Target, UPF0102 protein FHS56_000300 from Cytophagales: MKKTSRQNGHRGEALAAAFLQQKGYRIEARNWRYGHYEIDLIARTGNLLVFVEVKSRRSTAFGFPEQFVSHAQAARIMEAAEAYILERAWCGNIRFDIIAIKLVSSGQHLIEHFEDVFS

Starting design, a 93-residue minibinder: MKKKKKRFESIRQFLKHFLKRLLGKFSKKDKELVKEIKKYIKILEKGDLSFKILKEIVKFLKKLLKSDDIDDEEKERIAKVIAFIKKQYEKEQ

A model of the two together, with the target as the first chain:
């Protein structure tokens, strides 16, 4: 039975959410959808709302995970974020982040948090 | 010593992102609208956003509501953005 890609996605999101919670963020939404758009995590700290894309990789011989967010993907994330902001009438600051989860051969993981990637 | 807060920083961030996305959807058929969107993106990228500039952007967005180059779904979102900007005006009082 093959469960690897879907289970890895859920595991990566769970790790990213726990990481953000440990940093003092509150998770406002997970896998938030609006039409054709989906945001992996939406988090909040004080007057700052953060839209987070989670990326998981097994290889350690690669470039930075932020290289995998194309202009098209960025546009889709931004469109979904607009809908969330307008729907909730959010009047505070906003930020777009990437959390990269690197899976290493020992079953361990490394988490990198890239803040403000769409500034 | 306290760092000076930028006026309208959250709405500046939102508008910059919104106009950049909107620009990406535009046909090059309407060179006047493309030129005007690019103007406001440059202003928003510089940082400071004044009450005067916000009024100009609202006026421009209202002009977009009359454009045949923008579909009804986007016009609905533009109308919501105008209301959102006006709500920020009221909070400054």
């Amino acid at each position: 039975m093959k469960k690897t890609s879907r289970q890895n996605g859920h595991r990566g999101e769970a790790l990213a959410a726990a990481f953000l919670q440990q940093k003092g963020y509150r998770i406002e939404a997970r896998n938030w959808r609006y039409g054709h758009y989906e945001i992996d995590l939406i988090a909040r700290t004080g007057n700052l709302l953060v839209f987070v894309e989670v990326k998981s990789r097994r290889s350690t011989a690669f470039g930075f995970p932020e290289q995998f967010v194309s202009h098209a993907q960025a546009a889709r994330i931004m469109e979904a974020a607009e809908a969330y902001i307008l729907e909730r009438a959010w009047c505070g600051n906003i930020r777009f982040d990437i959390i990269a989860i690197k899976l290493v051969s020992s079953g361990q993981h490394l988490i990198e948090h890239f803040e403000d990637v769409f500034s | 010593m306290k760092k000076k807060k930028k006026r309208f920083e959250s709405i500046r961030q939102f508008l910059k992102h919104f106009l950049k996305r909107l620009l990406g959807k535009f046909s090059k058929k309407d060179k006047e609208l493309v030129k005007e969107i690019k103007k406001y993106i440059k202003i928003l990228e510089k940082g400071d956003l004044s009450f005067k500039i916000l009024k100009e952007i609202v006026k421009f967005l209202k002009k977009l509501l009359k454009s045949d180059d923008i579909d009804d779904e986007e016009k609905e979102r533009i109308a919501k953005v105008i209301a959102f900007i006006k709500k920020q005006y009221e909070k400054e009082q």

The site spans a helical surface of the target, including M78, E79, E82, I85 and L86, the loop from A89 to G92, and strand residues N93, I94 and F96. The binder faces it with helices 1 and 4. All structures and binding effects described here come from computation, not experiment.

Round 1 makes R21M in helix 1, and predicted affinity decreases sharply. The binder's arginine forms salt bridges with target E79 and E82, while the methionine variant has no reliable pose. A neutral side chain probably leaves this acidic patch without a needed partner.

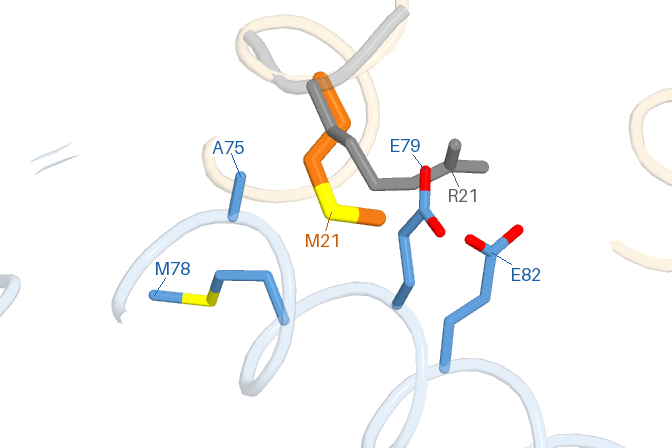
R21M near target E79 and E82, with the old side chain gray, the new one orange and target residues blue. Dashes in these pictures mark polar contacts in a single prediction; some don't hold up in repeat predictions, and the text doesn't count them.

Round 2 combines M1Q and H17Y. Predicted affinity increases, and the variant becomes the current lead. Binder position 1, in a loop, makes no steady contact either way. In helix 1, H17 rests on target F96, whereas Y17 also reaches M78, I94 and F118. The larger ring plausibly covers this hydrophobic patch better, though the mutations are not tested separately.

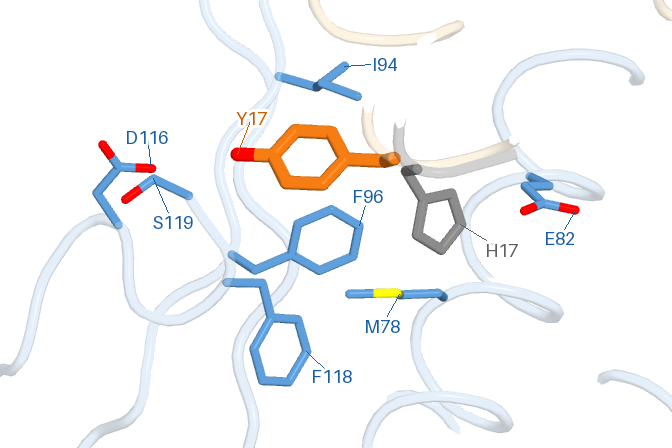
H17Y with target M78, I94, F96 and F118.

With Y17I, F18H and R21H in round 3, the modelled interaction gets much weaker. Binder I17 picks up target E82 but loses F118, and H18 adds a hydrogen bond to E82. H21, shorter than arginine and mostly uncharged, touches only target E79. The lost salt bridge to E82 is a likely cost, but any of the mutations could contribute.

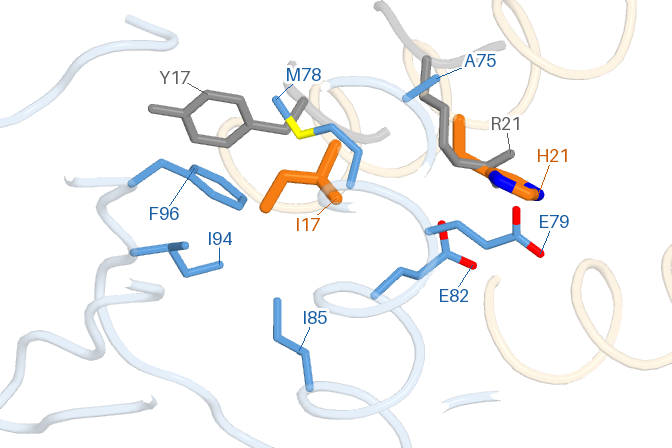
Y17I and R21H with target E79, E82, I94 and F96.

Round 4 introduces E45K in helix 2, which is predicted to stabilize the complex and is carried forward. Neither side chain steadily touches the target, so the contacts offer no explanation.

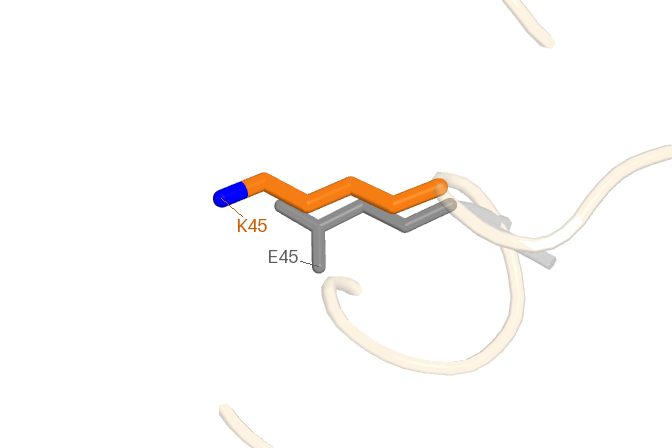
E45K, with no target residue close enough to draw.

Predicted affinity is far lower after S10T in round 5. Both side chains, in helix 1, hydrogen-bond to the backbone of target C91 and lie against G92. The threonine also packs against C91, as does binder K91, while binder R77 loses a hydrogen bond to target Y34. The extra methyl group may fit poorly so close to the loop, although the contacts do not establish this.

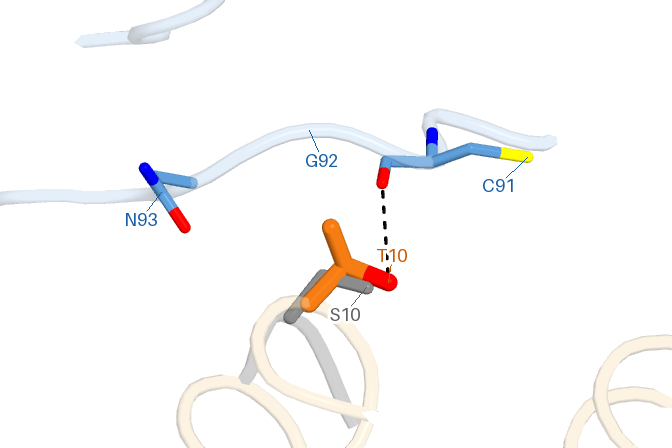
S10T beside target C91, G92 and N93.

Round 6 brings together R21Y, V81I and F84L, and they are predicted to destabilize the complex greatly. No dependable pose emerges. In the current lead, R21 pairs with target E82; on helix 4, V81 grazes target L86 and F84 covers I85, L86, A89 and W90. Losing the charge and shrinking the hydrophobic cover could both matter.

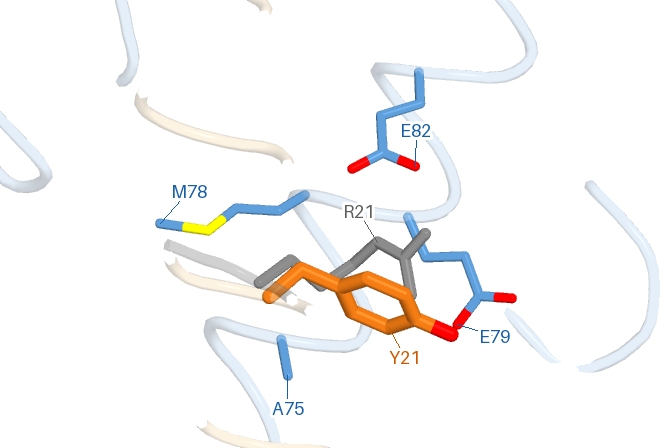
R21Y near target M78, E79 and E82.

In round 7, Y17H and Q88M leave the modelled interaction much weaker. Binder H17 keeps target I94 and F96 but gives up the tyrosine's contact with F118 and its hydrogen bond to D116. Position 88, in helix 4, touches target C91 with either side chain. Read alongside round 2, this suggests that tyrosine's reach is useful.

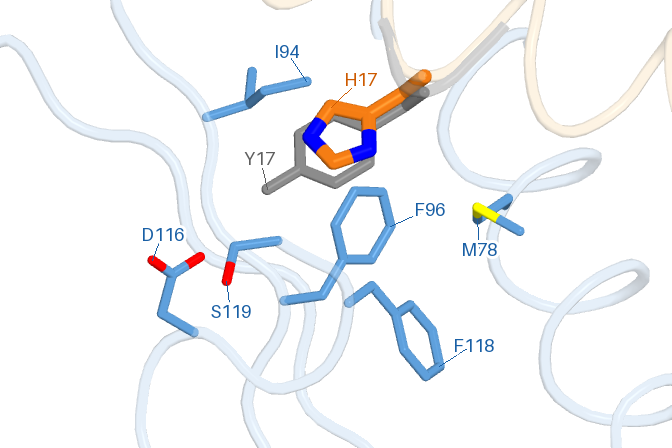
Y17H with target I94, F96, D116 and F118.

Round 8 tests F18N alone, and predicted affinity decreases steeply. The binder's phenylalanine, in helix 1, lies against target E82; with asparagine, the model cannot settle on a pose. A small polar side chain probably replaces neither the ring's packing surface nor any support it gives the binder's fold.

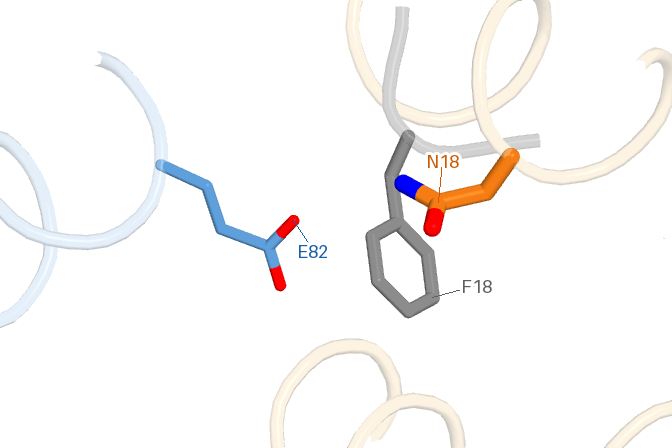
F18N next to target E82.

F18Y and F84Y, in round 9, leave predicted affinity about the same, and the current lead stays. Binder Y18 still packs against target E82. Y84 keeps target I85 and L86, trading its packing on A89 and W90 for a hydrogen bond to the W90 backbone. Added hydroxyls seem tolerable when both rings remain.

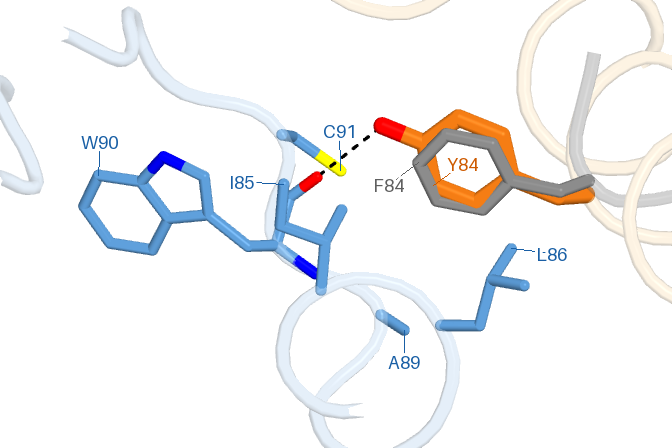
F84Y with target I85, L86, A89 and W90.

Round 10 makes Q13I, K16Q and V81Y, and predicted affinity is lower. In helix 1, I13 touches target I94 but cannot make glutamine's hydrogen bond to its backbone, and Q16 loses a faint contact with target S119. Binder Y81 gains a hydrogen bond to target E82. The pose shifts, moving binder S10's hydrogen bond from target C91 to W90 and taking binder Y17 off I94. The new contacts apparently do not repay that disruption.

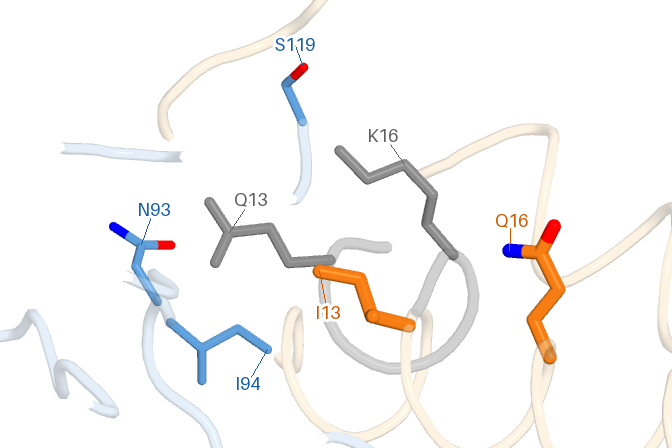
Q13I and K16Q near target N93, I94 and S119.

The modelled interaction gets stronger with G24E in round 11, making this the current lead. Glycine at this point in helix 1 has no steady contact, whereas glutamate packs against target H71 and A75. The gain may come from extending the interface, and from glutamate's greater preference for a helix.

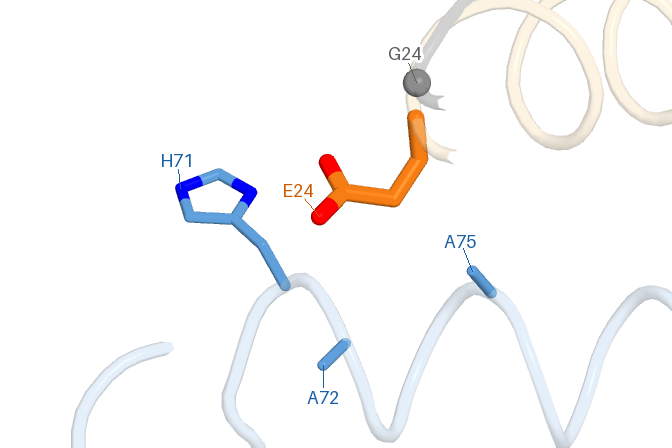
G24E with target H71, A72 and A75.

Round 12 pairs F14K with Q88R, and predicted affinity decreases greatly. In the current lead, F14 of helix 1 packs against target I85 and Q88 against target C91; the variant has no trustworthy pose. Placing a charge against nonpolar I85 is a plausible cause, though Q88R may share the blame.

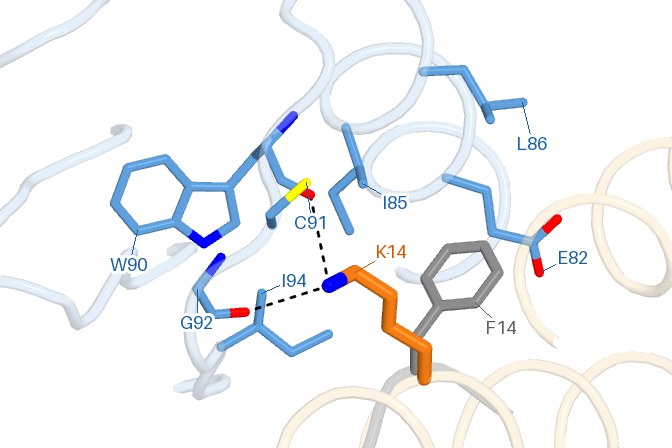
F14K near target I85, L86 and I94.

F18Y, V81Y and K91Y, in round 13, are predicted to destabilize the complex substantially. Binder Y18 leaves target E82 and only brushes M78, while Y81 packs against E82. In helix 4, Y91 loses lysine's light touch on target C91. The pose shifts, and binder S10 loses its backbone hydrogen bonds to target C91 and G92. Since V81Y also accompanies the shift in round 10, a bulky ring there may displace the binder.

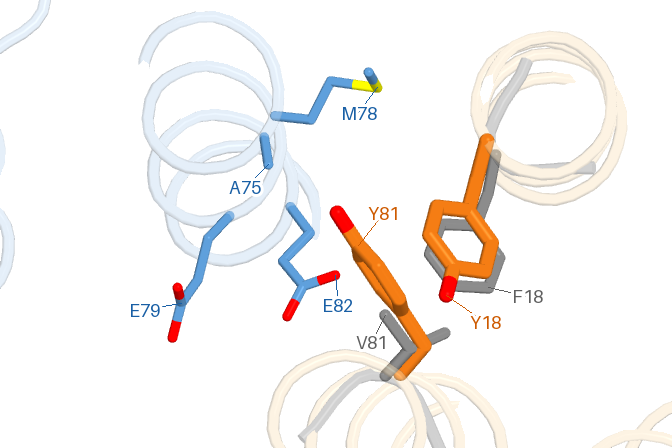
V81Y and F18Y near target M78, E79 and E82.

Round 14 tries R21Y, E24L and Q88W, giving a far lower predicted affinity. The mutations replace the binder's salt bridge to target E82, alter the side chain on target H71 and A75, and add bulk beside target C91. Without a credible pose their effects cannot be traced, but the result fits a need for R21.

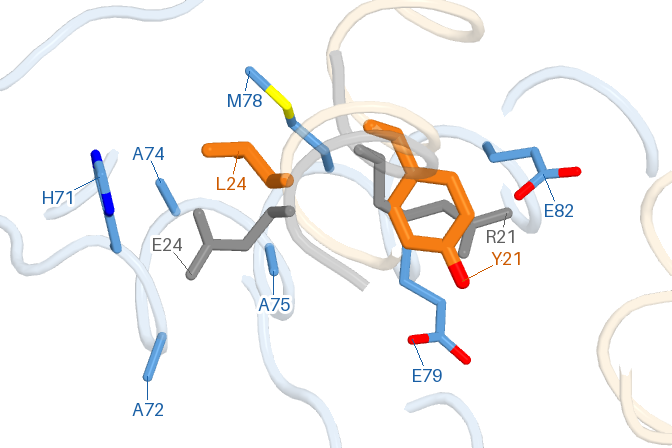
R21Y and E24L near target H71, A75 and E82.

With K16W in round 15, the modelled interaction gets weaker. Tryptophan packs against target S119, which lysine only skims. Elsewhere, binder S10 loses hydrogen bonds to target G92 and N93, Y17 loses its bond to target D116, and binder E73 comes close to the like-charged target E79. These costs seem to outweigh the added packing.

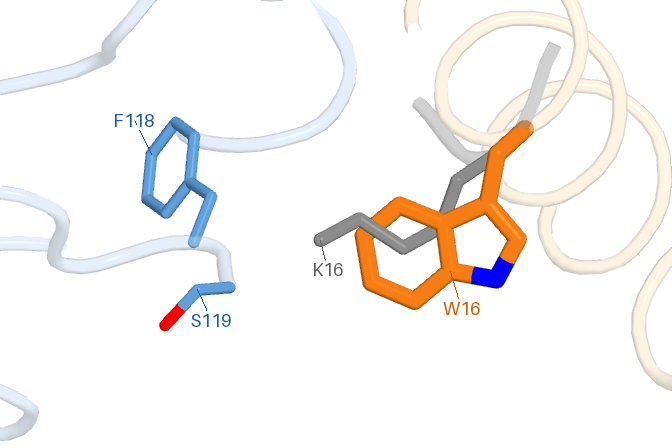
K16W beside target F118 and S119.

Round 16 combines K20M, K80E and Q88M. Predicted affinity is higher, and the variant becomes the current lead. In helix 1, M20 exchanges lysine's hydrogen bonds to the backbone of target F118 and S119 for hydrophobic contact with M78. Binder position 80, in helix 4, still grazes target L86, and position 88 still touches C91. Binder R77 gains packing on target E82 and L86, although Y17 loses its bond to target D116 and binder E74 approaches E82. Better nonpolar packing may explain the gain, but no single mutation can be credited.

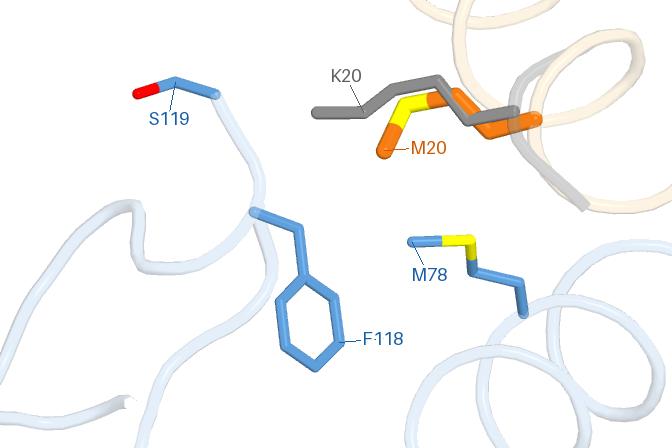
K20M with target M78, F118 and S119.

In round 17, R21K, R77E and M88L cause a large decrease in predicted affinity. Both of the current lead's arginines form salt bridges with target E82, and M88 touches target C91; the variant cannot be placed with confidence. Glutamate at binder position 77 would likely repel E82, and lysine at 21 may not reproduce arginine's geometry.

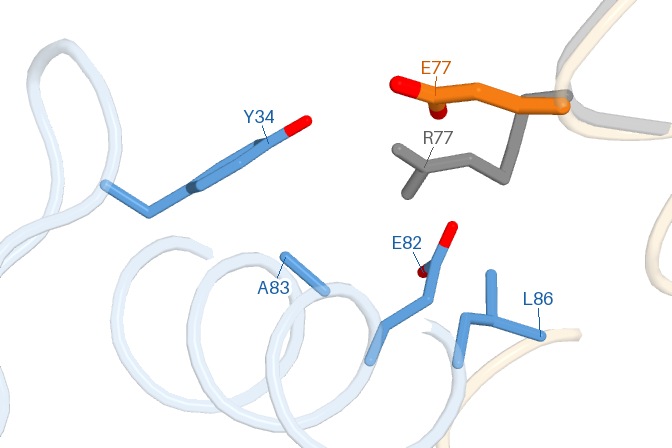
R77E near target Y34, E82 and L86.

Round 18 makes S10A, with essentially no change in predicted affinity, so the current lead is retained. Alanine still packs against target G92 but lacks serine's hydrogen bonds to C91, G92 and N93. Given the result for threonine, small size appears to matter more here than the hydroxyl.

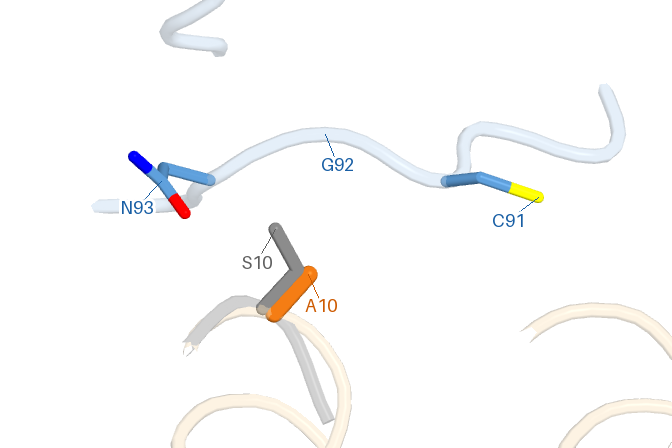
S10A beside target C91, G92 and N93.

The best design overall comes from round 16 and carries M1Q, H17Y, K20M, G24E, E45K, K80E and Q88M. Its interface is modelled with confidence, and its predicted affinity is far higher than the starting design's.

Final design: QKKKKKRFESIRQFLKYFLMRLLEKFSKKDKELVKEIKKYIKILKKGDLSFKILKEIVKFLKKLLKSDDIDDEEKERIAEVIAFIKKMYEKEQ

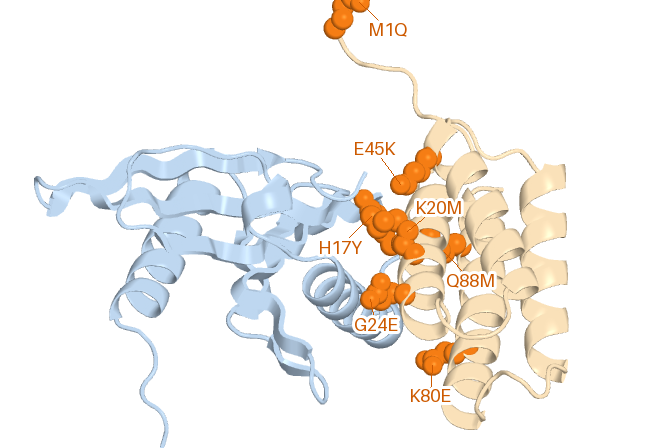
The final complex, with the target pale blue, the binder pale orange and side chains that differ from the start as orange spheres.

Against this target, the predictions favor positive charge facing E79 and E82, supplied by binder R21 and R77, with an aromatic ring at binder position 18 alongside. They favor tyrosine at 17 over target M78, I94, F96 and F118, and aromatic side chains at 14 and 84 over target I85 and L86. Binder position 10 suits serine or alanine against the target's loop, while Q13 supplies a hydrogen bond to the target I94 backbone. Glutamate at 24 extends the interface to target A75. Methionines at 20 and 88 fit against target M78 and C91, though their separate value is unknown.

The predictions argue most directly against methionine in place of the binder's R21, threonine at 10, asparagine at 18 and tryptophan at 16. Combined mutations also caution against other replacements for R21, a charge at 14, an acid at 77 and a bulky ring at 81.